Side-chain substitutions in a minibinder against a tautomerase-like protein

The target was a 4-oxalocrotonate tautomerase-like domain-containing protein.

Target sequence: MPIIDVYASADLFPAGTDRQLAEALTQAVLRAEGVATPSPVHLDNTAAYIHRLPPEAVHTARAGGARTVRIQVLTPPGVLDRAGQKRLVAEATEIVAKVSGDPSQAARTWVLLTEAAEGGWGIAGTAFGREEFAALAAKTS

Starting binder sequence: SKQEEDDFIYMILTYIYAALKEQYERGDFRVYFSEKYLAIIGNAMEKALAKGKYPPKLQEIMRKVLAMVRKVRAAQ

Predicted starting complex, target first:
Amino acid sequence: MPIIDVYASADLFPAGTDRQLAEALTQAVLRAEGVATPSPVHLDNTAAYIHRLPPEAVHTARAGGARTVRIQVLTPPGVLDRAGQKRLVAEATEIVAKVSGDPSQAARTWVLLTEAAEGGWGIAGTAFGREEFAALAAKTS
Amino acid sequence: SKQEEDDFIYMILTYIYAALKEQYERGDFRVYFSEKYLAIIGNAMEKALAKGKYPPKLQEIMRKVLAMVRKVRAAQ
């Protein structure tokens, strides 16, 4: 169920490459979760959003018009182990460099991993925490 | 539909499994399910498998979840 947000100046990625970027990143998250052969359910519930920003909206403390890429990945608790975190950061950075067509973009890419707080994973109007996960499992009996 | 419900249950069980596995591997640093919830989940998996009415892929993840519940409980 991971959610991926990509933030970058619009000119960092060629026009028409958003689908390629989103597809590569969602596959990288599924690999990092240990889903080698994702089912339709995994595919439907792993999402990426590409946010192309005006160049003037991207700043570092050094300069406006910065050529940085920020990737924010939000997961339910426990979905990525330490090896999965390392893999995802490395692979997402490589994907950005490849899709941008600029190997140096790797050095200007942040991949930031966060987990939802307890009870903070809303699916179809239900806020899932440990109680809700356990209750859903209990419904199978 | 039944298929849609089974697909959703399958997805949730894969996430429960991932959380249990992380809890098992991280020990005191990553306690997500208390003994209360470990018991609820484990009991539900045992009962569901005993019924034998679920598709093979659902039974497979149910067995993995049950095995991981038992590992986590034994480590506590």

All structures and changes in binding described here were predicted by computer, and none was measured in the laboratory.

The first round made the substitution A19Y in helix 1 of the binder, where alanine had only grazed target P77 and G78. Predicted binding was weaker, so the starting design remained the parent sequence. The variant could not be placed reliably on the target, perhaps because a rigid ring was hard to fit beside this target loop.

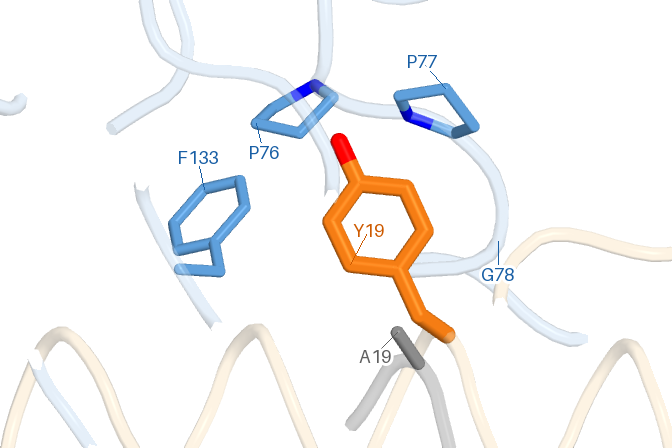
A19Y near target P76, P77, G78 and F133, with the old side chain in gray, the new one in orange and target residues in blue. In every panel, a dashed line is a polar contact in that particular model; the text goes by what most predictions agree on, which may be fewer bonds.

Round 2 tested F8L, at a helix 1 phenylalanine that rested against target L136. The predicted effect was negative, and F8 was kept. No dependable binding geometry emerged. Leucine is also hydrophobic, which suggested that the size or flat shape of the ring mattered.

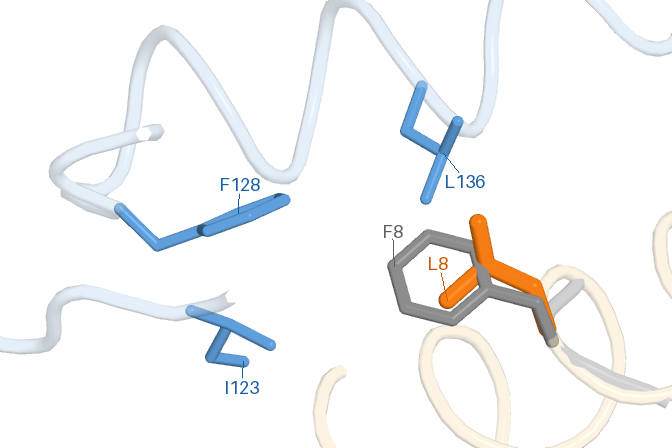
F8L beside target I123, F128 and L136.

Round 3 combined Y15R and A19G in helix 1. Y15 lay against target M1 and V79 and hydrogen-bonded to the M1 backbone, while A19 brushed target P77 and G78. The pair weakened predicted binding and was dropped. With the modelled complex uncertain, either the loss of aromatic packing or glycine's tendency to loosen a helix could have been responsible.

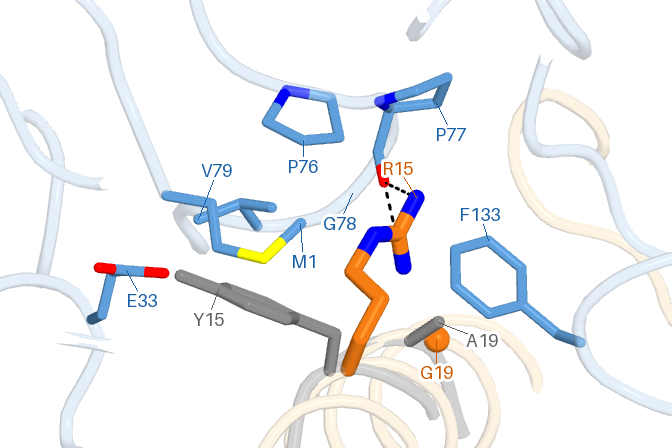
Y15R and A19G with target M1, E33, P76 to V79 and F133.

In round 4, F8R replaced the ring that touched target L136 with a charged side chain. Predicted binding was weaker than for the parent sequence, and the binder's placement was unreliable. Together with F8L, this pointed to a preference for a large nonpolar group at position 8.

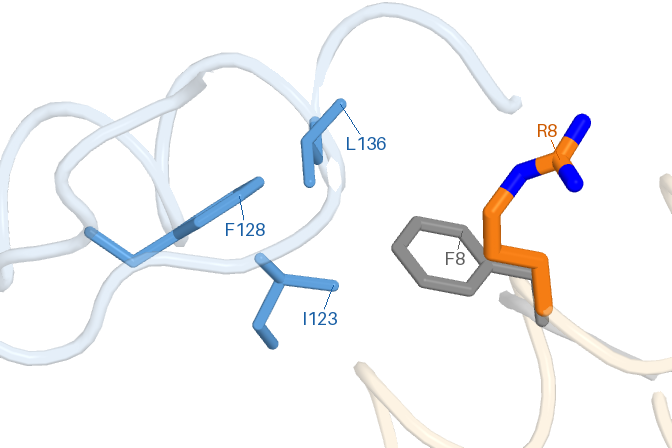
F8R beside target I123, F128 and L136.

Round 5 paired F33V, in the binder loop after helix 1, with A44Y in helix 2. F33 leaned on target R130 and F133, and A44 on target A138. The predicted effect was strongly negative, and neither substitution was retained. There was no trustworthy structure to inspect. Valine may have left a gap, or tyrosine may have crowded the target helix, but the two effects could not be separated.

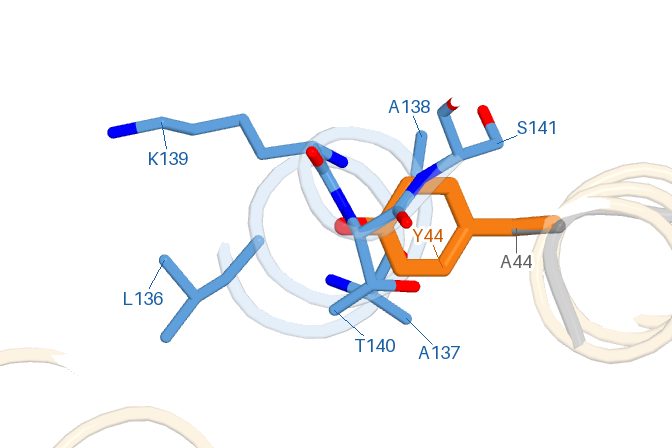
A44Y near target L136 to S141, with the variant laid onto the earlier design's pose.

Round 6 tried A19M at the alanine bordering target P77 and G78. Predicted binding was essentially unchanged, and the parent sequence stood. Methionine reached target F133, and binder Y15 gained a hydrogen bond to target E33, but binder Y32 lost hydrogen bonds to target E118 and R130. These changes may have cancelled out, and a flexible chain seemed easier to accommodate here than tyrosine.

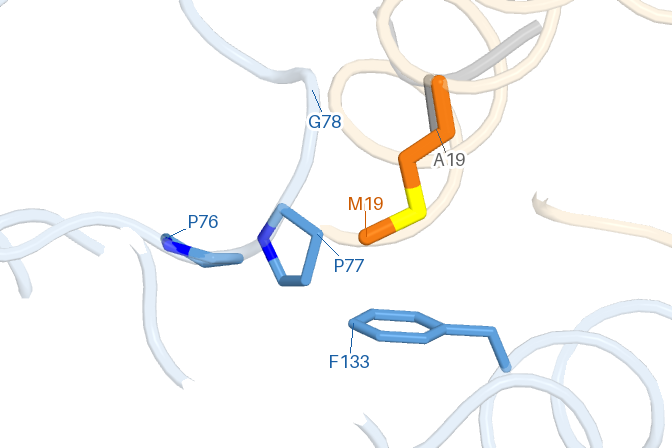
A19M near target P76, P77, G78 and F133.

Round 7 introduced I12V in helix 1 and I41L in helix 2. I12 contacted target F133 and L136, and I41 contacted target A134 and A137. The predicted effect was negative, so both isoleucines stayed. The variant had no well-defined bound position. Packing along this target helix might depend on exact side-chain shape, although neither substitution was tested alone.

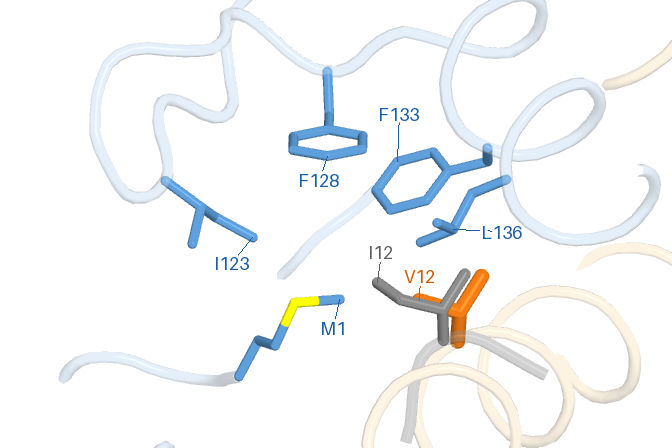
I12V among target M1, I123, F128, F133 and L136.

Round 8 made two helix 1 substitutions, M11F and E22A. M11 sat against target M1, V41 and N45, and E22 against target G78. Predicted binding was much stronger, and this variant became the parent sequence. F11 kept the methionine's partners and added target H42, while A22 still touched G78. Binder D7 shifted from target V41 to S39 and P40, and binder Y15 gained a hydrogen bond to target E33. The ring may have filled its site more fully, and removing glutamate may have eased repulsion near target D81. Because they came together, neither could claim the gain alone.

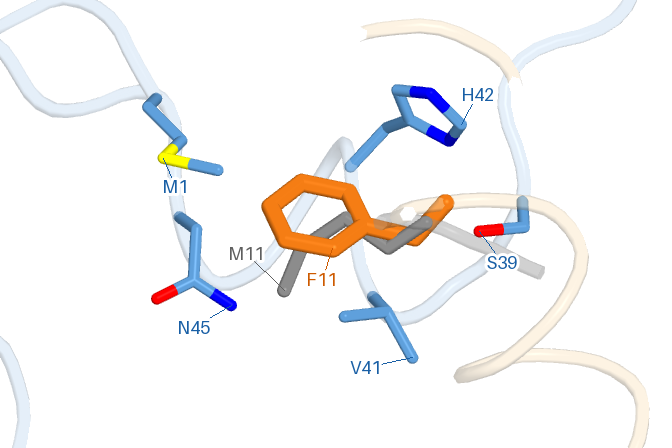
M11F among target M1, S39, V41, H42 and N45.

In round 9, D7G removed the helix 1 side chain that now met target S39 and P40. Relative to the new parent sequence, the predicted effect was negative, and D7 stayed. Glycine only skimmed target S39 and V41. Lost packing and a more flexible helix probably outweighed new contacts elsewhere, such as that of binder F8 with target V41.

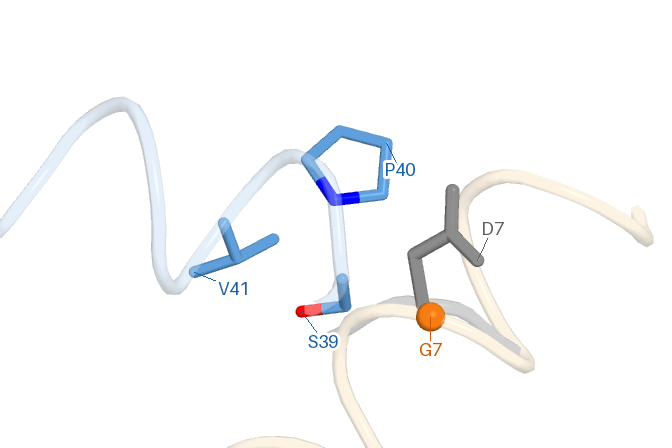
D7G beside target S39, P40 and V41.

Round 10 tested R30I in the binder loop. In the parent sequence, this arginine made only glancing contact with target P77, E118 and R130. Predicted binding came out weaker, and arginine was retained. Isoleucine was similarly peripheral, near target E115, A116 and R130, so the contacts explained little. R30 had formed a salt bridge with target E115 in the starting design, hinting that its charge was useful.

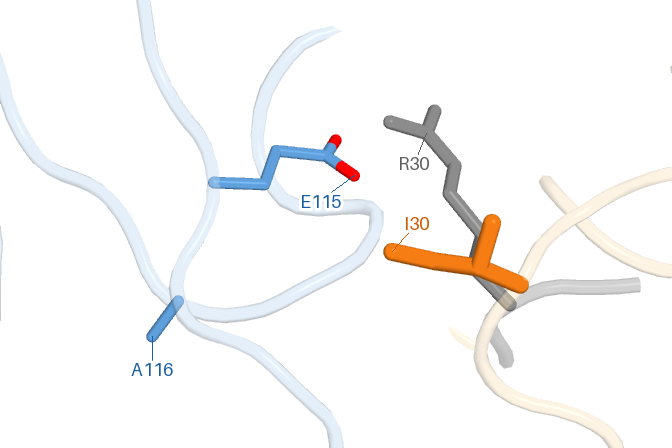
R30I near target E115 and A116.

Round 11 combined A44G in helix 2 with Y54H in the following loop. A44 touched target A138, and Y54 hydrogen-bonded to the backbone of target T140. The pair had a negative predicted effect and was set aside. Histidine preserved the hydrogen bond, but glycine made little contact, and binder A48 lost its hold on T140. A looser fit of helix 2 was plausible, though a cost from histidine could not be excluded.

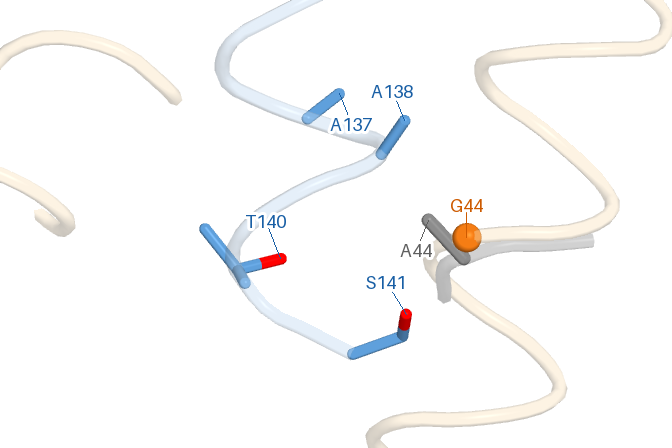
A44G beside target A137, A138, T140 and S141.

In round 12, V31I enlarged a binder loop residue resting on target P77. The predicted effect was neutral, and valine stayed. Isoleucine met the same proline, so the extra carbon apparently added little.

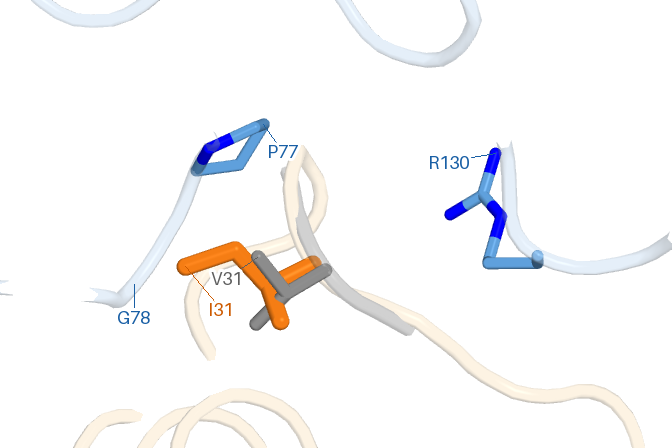
V31I near target P77, G78 and R130.

Round 13 made F33E in the same loop, where the ring lay against target R130. Predicted binding was weaker, leaving the parent sequence in place. The glutamate scarcely reached R130, and binder Y32 lost its backbone hydrogen bond to that residue. An opposite charge might seem a natural partner for arginine, but no salt bridge appeared, and packing against a ring seemed to suit this site better.

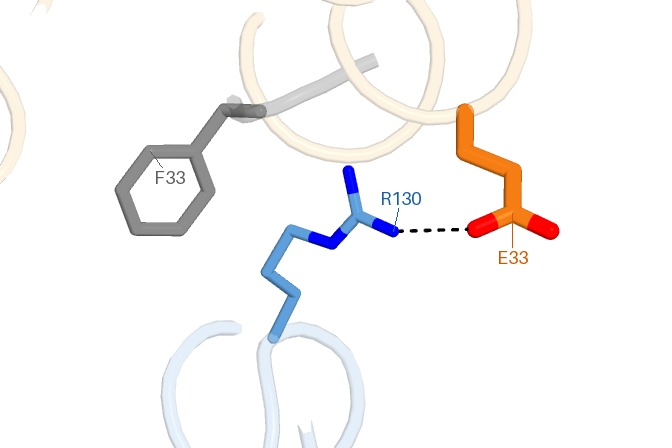
F33E beside target R130, with the old binder laid onto the new pose.

Round 14 tried F11H at the helix 1 ring contacting target M1, V41, H42 and N45. The predicted effect was negative, and F11 was kept. Histidine held the first three contacts but lost N45, and binder K57 parted from target T37. The smaller, more polar ring probably filled the site less well.

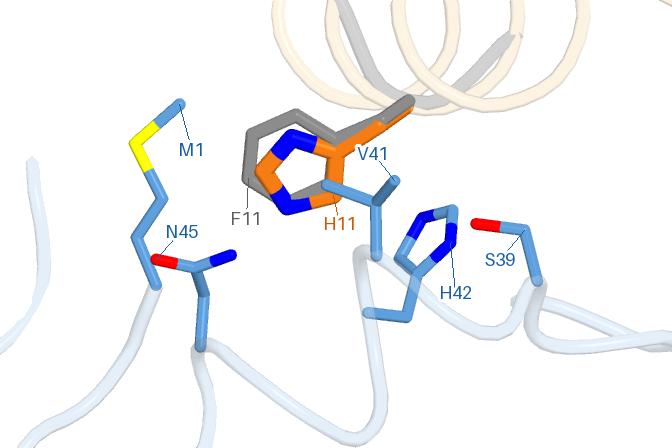
F11H among target M1, S39, V41, H42 and N45.

Round 15 introduced Y15W in helix 1. The tyrosine touched target M1, E33 and V79, with hydrogen bonds to E33 and the M1 backbone. Predicted binding was stronger, and W15 joined the parent sequence. Tryptophan gave up both hydrogen bonds but nestled among target M1, P76, W121, I123, F128 and F133. Nearby, binder F11 gained target I123, and binder I12 exchanged target F133 for F128. Covering this broad hydrophobic patch was likely worth more than the lost polar contacts.

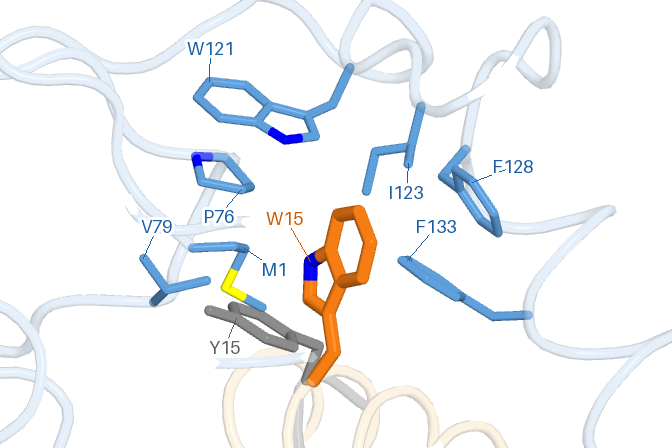
Y15W among target M1, P76, V79, W121, I123, F128 and F133.

Round 16 paired T14S in helix 1 with Y54A in the loop after helix 2. T14 touched target H42 and Y54 touched target T140, each also forming a hydrogen bond. The variant had weaker predicted binding and was discarded. Serine barely reached H42, alanine had no stable partner, and binder A48 lost contact with T140. Shortening either side chain could have accounted for the result.

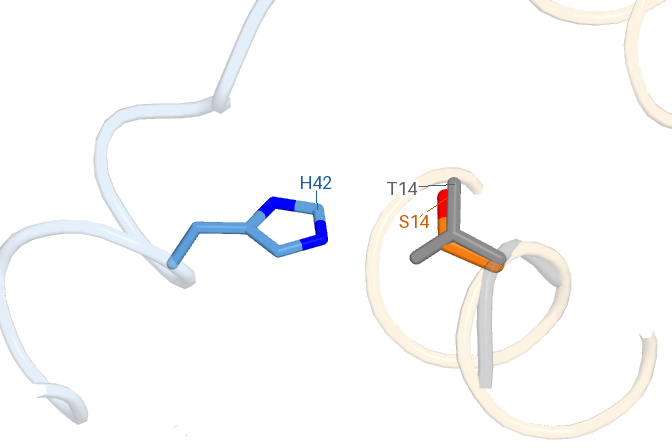
T14S beside target H42.

In round 17, Y32A trimmed a binder loop residue that lay against target E118 and R130, hydrogen-bonding to the former and, through its own backbone, to the latter. The predicted effect was positive, and the substitution was carried forward. Alanine only brushed R130, but its neighbors rearranged. Binder R30 replaced R26 in a salt bridge with target E115, while R26 met target D81 and hydrogen-bonded to the backbone of target G78. Binder K21 lost its salt bridge to D81. Removing the ring may have let the loop settle more favorably, although this exchange of contacts did not clearly explain the gain.

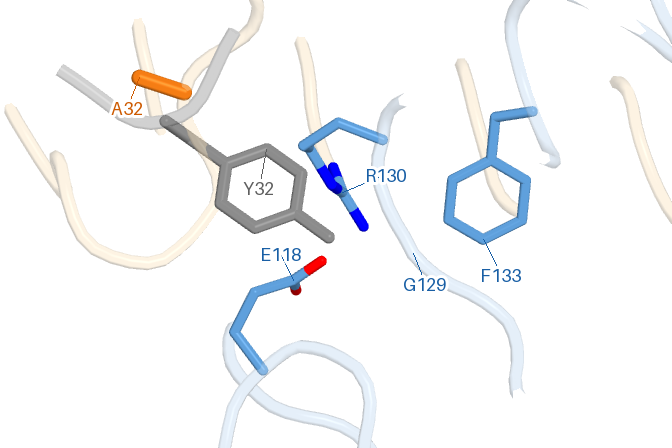
Y32A near target E118, G129, R130 and F133.

The best design overall carried M11F, Y15W, E22A and Y32A, and its predicted binding was much stronger than that of the starting design, with a confidently modelled interface.

Final binder sequence: SKQEEDDFIYFILTWIYAALKAQYERGDFRVAFSEKYLAIIGNAMEKALAKGKYPPKLQEIMRKVLAMVRKVRAAQ

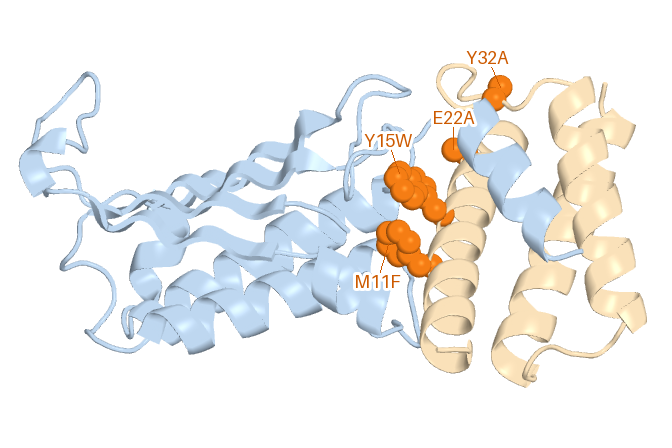
The whole final complex, with the target in pale blue, the binder in pale orange and side chains that differ from the start as orange spheres.

Against this target, the predictions favored large aromatic side chains along binder helix 1: F8 against target L136, F11 among target M1, V41, H42 and N45, and W15 on the hydrophobic patch around target W121, I123 and F128. In the following binder loop, they favored a ring at position 33 against target R130, arginine at 30 near target E115, and a small residue at 32, while 31 accepted valine or isoleucine. Evidence for binder I12, T14, A22, I41, A44 and Y54 came only from paired substitutions, but was consistent with close nonpolar packing along the target helix from F133 to T140, supported by hydrogen bonds to target H42 and T140.

The predictions disfavored leucine or arginine at binder position 8, histidine at 11, glutamate at 33 and tyrosine at 19. Every variant that put glycine into a binder helix also had weaker predicted binding, although only D7G tested this in isolation.